The starting design is a 94-residue minibinder set against an HPt domain-containing protein from unclassified Bacteroidota.

Target sequence: MGIKIDLTYLKNMSAGDNGLIKEMIDIFIEQVPEFISEMKSAIKNDDSKALAAVAHKAKSSVAVIGITELAEFLKKLEIIALNNERKNEYPEFLNYFETVSNEAIKELNKISLEL

Starting binder: DEEVDEVLDAAKEMFGSEDEDVKEDSYRQIRRLLRKVGADSPEAEREAEELEEEAKELLERLKAAQAAGEGPSAVFGFFRATVVRLIRFFFKNS

All structures and binding effects described here are predictions, and none has been measured.

The binder docks mainly through helices 1 and 4. On helix 1, Leu8 and Lys12 cover the target's Tyr9, Asn12 and Met13. On helix 4, Ile87 and Phe91 lie against the patch around target Met24 and Ile27, while Arg80 and Arg88 form salt bridges to target Asp17 and Glu30.

## Candidate 1: L8V/F79P

Leu8 rests against target Tyr9 and Met13, and Phe79, in helix 4, grazes target Leu20. With both replaced, predicted affinity decreases, so the starting design remains the current lead. No reliable binding pose emerges. Proline may distort helix 4 and valine may be too short for its patch, but the effects cannot be separated.

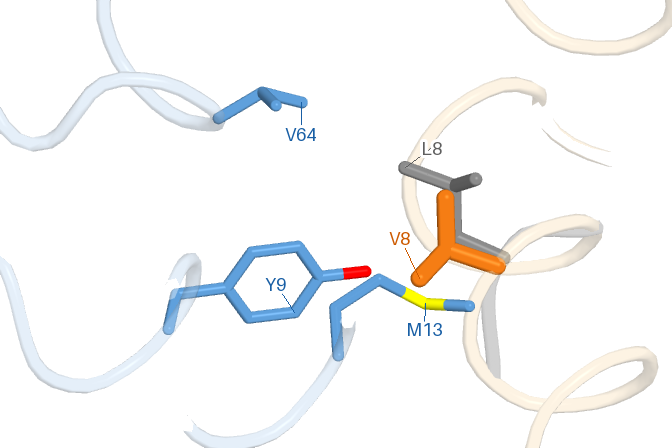
L8V overlaid on the earlier pose near target Tyr9, Met13 and Val64, with the old side chain gray, the new one orange and target residues blue. In every panel, a dashed line is a polar contact in that particular model; the description keeps to bonds found in a majority of the models.

## Candidate 2: D5F

Asp5, in helix 1, makes only glancing contact with target Tyr9 and Val64. Phenylalanine brings a large predicted gain, and this becomes the current lead.

The ring nestles against target Tyr9, Ala63 and Val64, probably covering nonpolar surface that a carboxylate suits poorly. Elsewhere, binder Asp9 gains a hydrogen bond to target Tyr9, binder Phe91 reaches target Phe28, and binder Ser94 makes a backbone hydrogen bond to target His56.

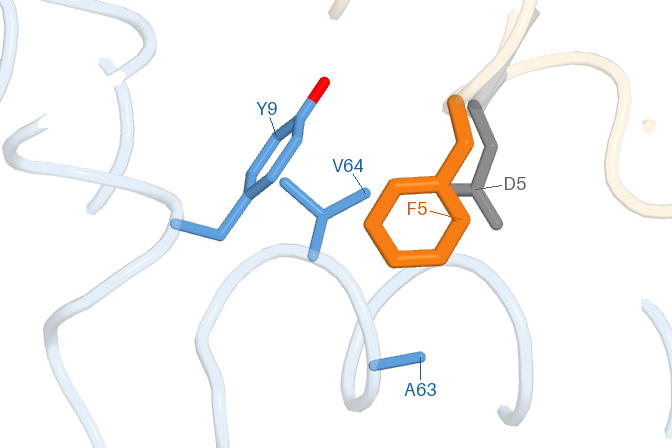
D5F beside target Tyr9, Ala63 and Val64.

## Candidate 3: K12F/N93Y

Lys12 lies along target Asn12 and Met13 and hydrogen-bonds to that asparagine's backbone. Asn93, in helix 4, brushes target Lys57. The modelled interaction gets much weaker, and the pair is dropped.

Phe12 contacts target Met13, Ser14 and Leu20 without the hydrogen bond, and Tyr93 finds no consistent partner. The binder also loses its Arg80 salt bridge to target Asp17 and some packing by Leu8 and Val83, so the new ring at 12 may be crowding its neighbours.

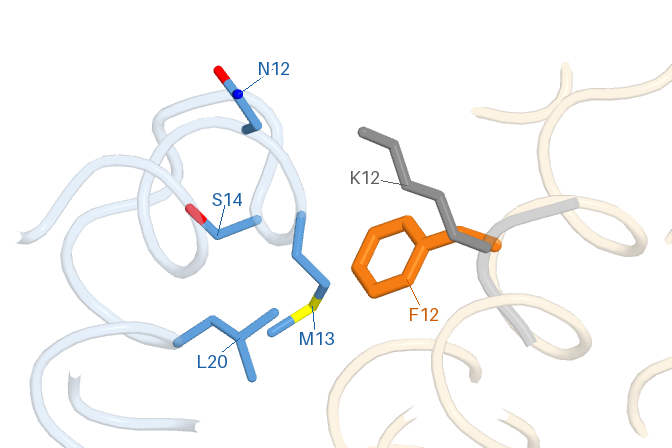
K12F among target Asn12, Met13, Ser14 and Leu20.

## Candidate 4: R80Q/V84N

In the current lead, Arg80 forms salt bridges with target Asp17 and Glu23, hydrogen-bonds to the target's Gly19 backbone and lies over its Leu20. Val84 also touches target Glu23. The result is a large predicted loss, leaving the lead unchanged. The binder cannot be placed with confidence. Removing a positive charge from between two acidic residues is a plausible cause, though asparagine's poor helix propensity could contribute.

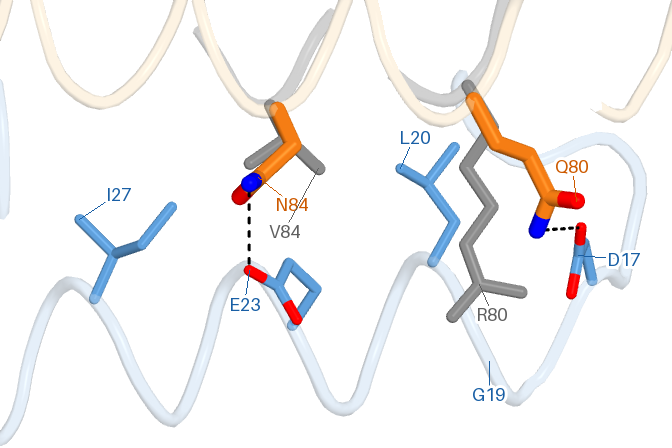
R80Q/V84N with target Asp17, Gly19, Leu20, Glu23 and Ile27.

## Candidate 5: K12M/F91K

Lys12 holds target Asn12 and Met13, while Phe91 sits among target Ile27, Phe28, Gln31, Ser61 and Val64. Predicted affinity decreases sharply, and neither substitution is kept.

The binder adopts a different pose, with Met12 against target Tyr9 and Val64, and Lys91 touching target Ile27 and pairing with target Glu23. A charged side chain probably fits the ring's former site badly, although the polar tip at position 12 is gone too.

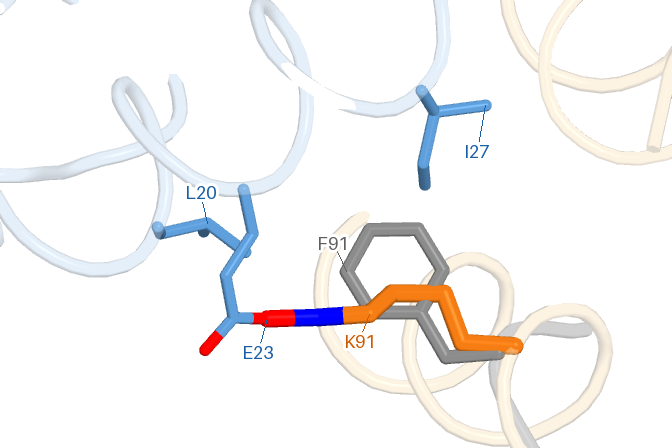
F91K near target Leu20, Glu23 and Ile27, with the old binder overlaid on the new pose.

## Candidate 6: K92D

Lys92, late in helix 4, only skims target Gln31 and Lys57. Reversing its charge is predicted to be harmful, so lysine stays. Asp92 makes marginal contact with target Lys57 and no salt bridge. Binder Arg80 gains packing against target Glu23, while binder Phe91 loses target Phe28. These shifts do not clearly explain the result.

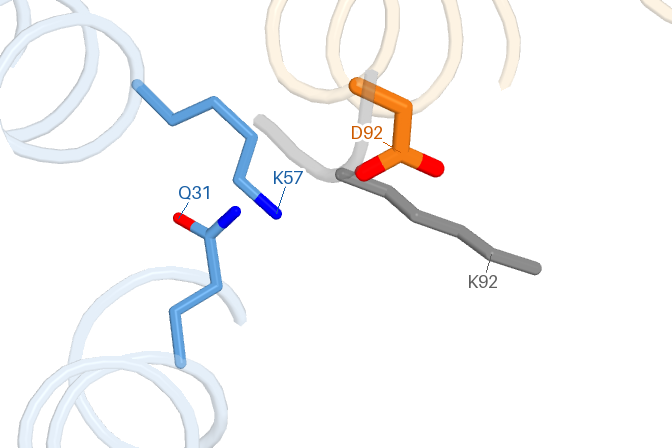
K92D near target Gln31 and Lys57.

## Candidate 7: R88Y/S94Q

Arg88 lies across target Ile27 and pairs with target Glu30, and the terminal Ser94 has its backbone hydrogen bond to target His56. The modelled interaction gets weaker, and the current lead stands. Both new residues touch the target only lightly. Losing the salt bridge, the hydrogen bond or both is the likely cost.

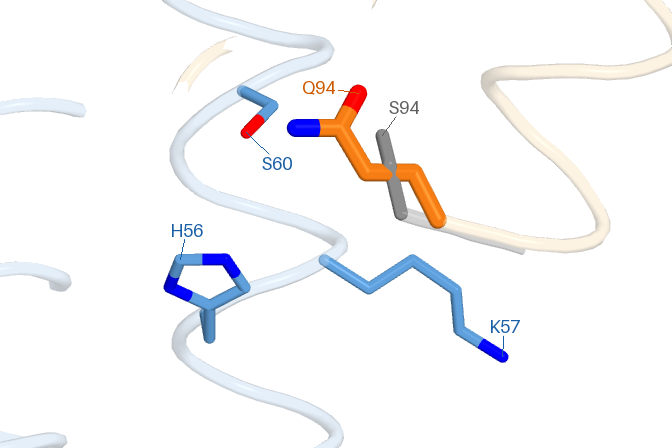
S94Q beside target His56, Lys57 and Ser60.

## Candidate 8: F5E/R88G

Phe5 covers target Tyr9, Ala63 and Val64, and Arg88 engages target Ile27 and Glu30. This pair is predicted to be very harmful and is set aside. There is no dependable pose to inspect. Presumably glutamate is unwelcome on the nonpolar patch, while glycine removes a salt bridge and may loosen helix 4.

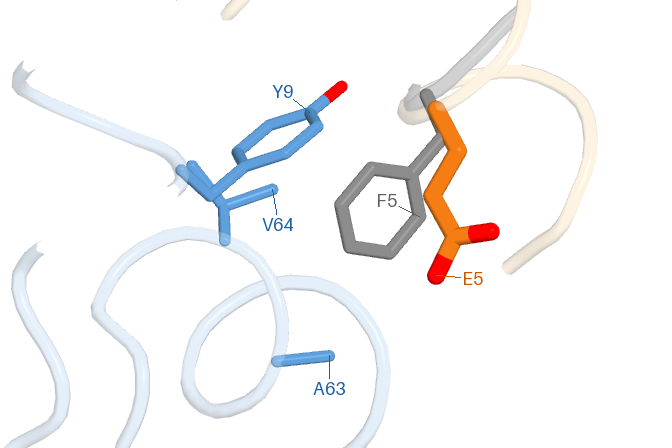
F5E with target Tyr9, Ala63 and Val64.

## Candidate 9: F5Y/F91H

Phe5 and Phe91 both reach target Val64, one from the target's Tyr9 side and the other from its Ile27 side. A large predicted loss follows, so both phenylalanines remain. The docking is again uncertain. Both replacements are aromatic but more polar, which suggests that a ring alone is insufficient at one or both sites.

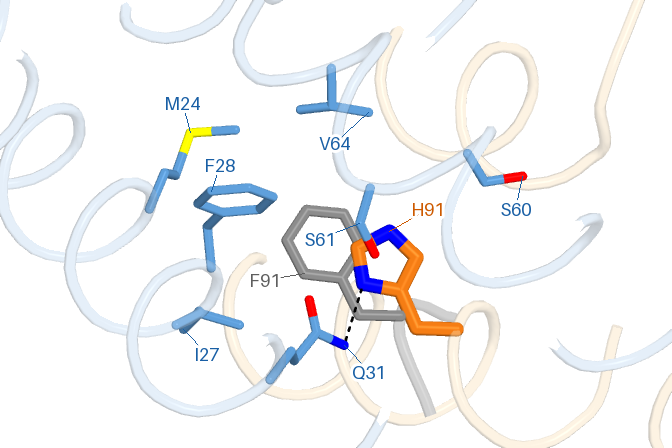
F91H amid target Met24, Ile27, Phe28, Gln31, Ser61 and Val64.

## Candidate 10: D1L

Asp1, in the N-terminal loop, forms a salt bridge with target Lys59 in the current lead. Predicted affinity decreases with leucine, and aspartate is retained. Leu1 has no lasting contact, binder Glu2 now touches target Ser60, and binder Phe91 loses target Phe28. The substitution seems to give up a charge pair without finding nonpolar surface in return.

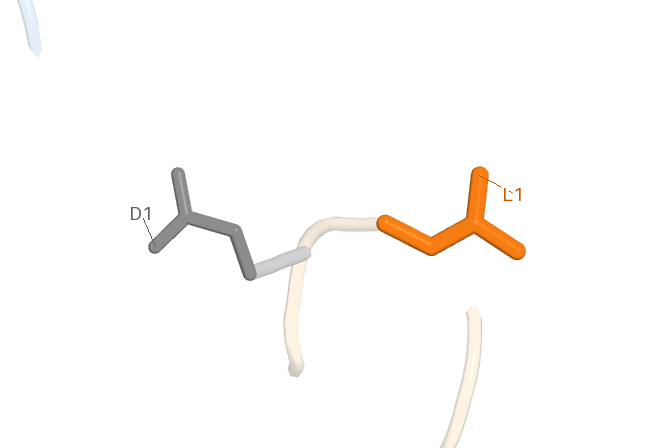
D1L with the old binder overlaid on the new pose and no target residue near enough to draw.

## Candidate 11: G16V/I87A

Gly16, in helix 1, has no regular target contact, whereas Ile87 sits against target Met24 and Ile27. The modelled interaction gets much stronger, and both substitutions join D5F in the current lead.

Val16 just reaches target Ala15, and Ala87 keeps target Met24. Binder Phe15, Phe79 and Phe91 gain packing against target Ala15, Leu20 and Met24 respectively. Meanwhile binder Leu8 leaves target Tyr9 and Met13, and Lys12 loses its bond to the target backbone. Alanine may let helix 4 settle closer, and replacing glycine may steady helix 1, but neither is tested alone.

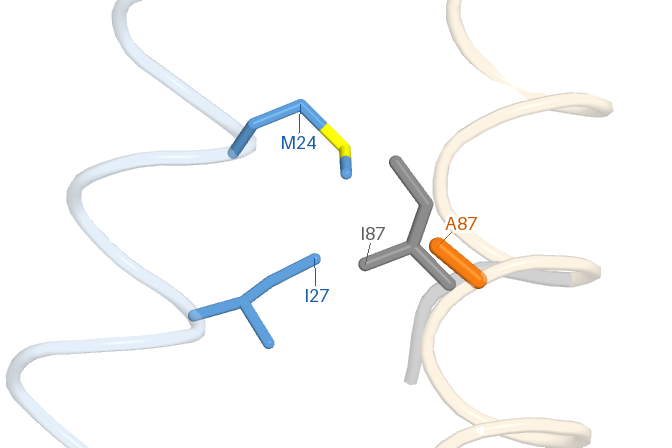
I87A beside target Met24 and Ile27.

## Candidate 12: L8W/K12Q

Leu8 now touches target Val64, while Lys12 lies along target Asn12 and Met13 and hydrogen-bonds to the asparagine. Predicted affinity decreases steeply, so the lead is unchanged.

Trp8 spreads over target Tyr9, Met13, Met24 and Val64, but Gln12 hardly engages, and binder Phe15 and Phe79 lose their new contacts. Tryptophan may prop the interface open, or glutamine may lack lysine's reach.

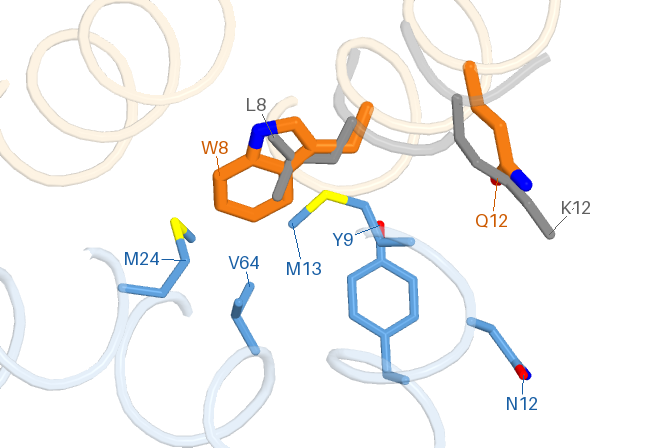
L8W/K12Q with target Tyr9, Asn12, Met13, Met24 and Val64.

## Candidate 13: F15Y

Binder Phe15, in helix 1, leans on Ala15 in a target loop. Adding a hydroxyl gives a predicted loss, and the candidate is not kept. Tyr15 holds the same contact, Lys12 regains its bond to the target backbone, and Arg80 pairs with target Glu23, while Phe79 loses target Leu20. This mixed picture offers no clear cause.

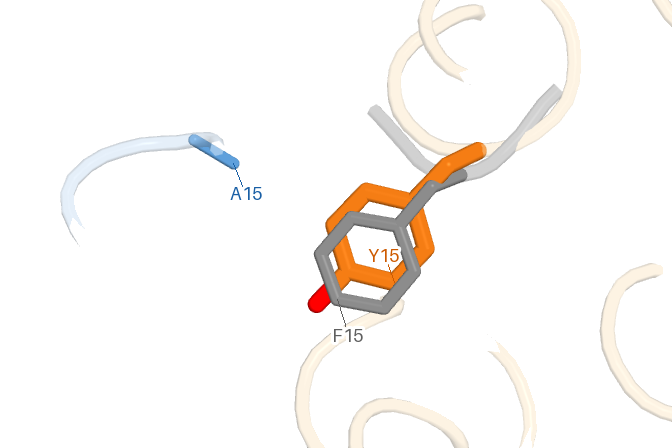
F15Y next to target Ala15.

## Candidate 14: F5Y/L8K

Phe5 sits on target Tyr9, Ala63 and Val64, with Leu8 sharing that valine. The modelled interaction becomes far weaker, and both substitutions are discarded. No trustworthy pose is found. Bringing a hydroxyl and a charge onto one nonpolar patch probably makes it costly to exclude water.

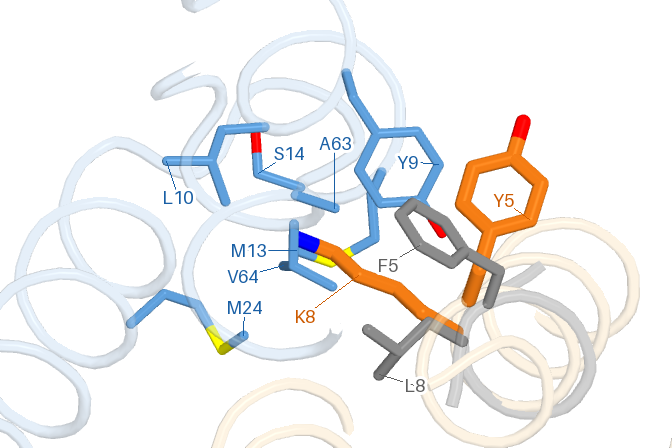
F5Y/L8K overlaid on the earlier pose near target Tyr9, Met13, Met24, Ala63 and Val64.

## Candidate 15: F15Y/F76G

Phe15 contacts target Ala15, and Phe76, in helix 4, lies against target Asp17. Predicted affinity increases, and the current lead takes both substitutions.

Tyr15 still rests on target Ala15, while Gly76 scarcely meets target Asp17. Since F15Y alone is predicted to be harmful in the same background, the gain points to F76G, at least alongside Tyr15. Removing a bulky ring from beside a charged loop residue may relieve crowding, though no new contact confirms this.

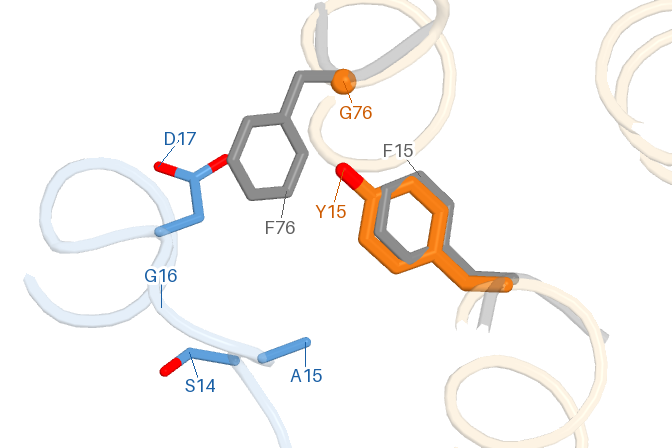
F15Y/F76G by target Ser14, Ala15, Gly16 and Asp17.

## Candidate 16: K12F/V84N

Lys12 hydrogen-bonds to target Asn12, including its backbone, and lies against target Met13. Val84 touches target Glu23. The predicted loss is large, and neither substitution is carried forward.

Phe12 contacts target Met13 and Leu20, Asn84 hydrogen-bonds to target Glu23 and touches target Ile27, and binder Tyr15 loses target Ala15. The new polar contact apparently cannot make up for those lysine provides, although either substitution could be responsible.

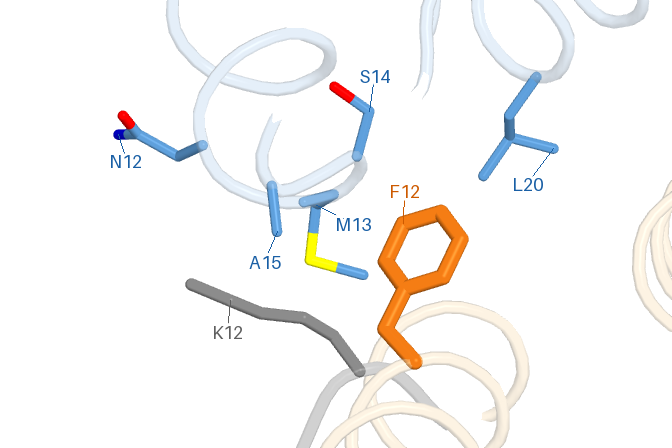
K12F with target Asn12, Met13, Ser14, Ala15 and Leu20.

## The final design and what the target favors

The best design overall is candidate 15, which carries D5F/F15Y/G16V/F76G/I87A. Its interface is confidently modelled, and its predicted binding is far stronger than that of the start.

Final binder: DEEVFEVLDAAKEMYVSEDEDVKEDSYRQIRRLLRKVGADSPEAEREAEELEEEAKELLERLKAAQAAGEGPSAVGGFFRATVVRLARFFFKNS

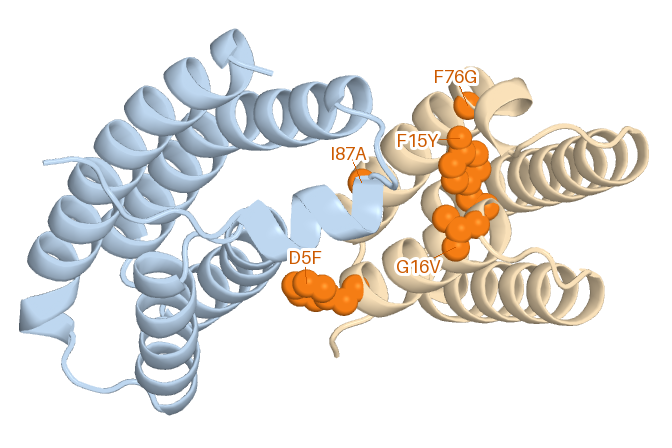
The final complex, with the target pale blue, the binder pale orange and side chains that differ from the start as orange spheres.

The predictions favor a nonpolar core on helices 1 and 4. The clearest case is phenylalanine at binder position 5, over target Tyr9, Ala63 and Val64. Leu8 sits beside it, Phe91 fills the site around target Met24, Ile27 and Val64, and Phe79 and Val83 cover target Leu20. Small residues are favored at 76 and 87, though Gly76 is seen only with Tyr15, and Ala87 only with Val16.

Around that core, the predictions favor long, positively charged side chains: Lys12 at target Asn12, Arg80 at target Asp17 and Arg88 at target Glu30. They also favor keeping the binder's Asp1, Val84 and Lys92. They disfavor polar or charged groups at binder positions 5, 8 and 91, large rings at 8 and 12, and proline within helix 4, with the caution that most of this evidence comes from paired substitutions.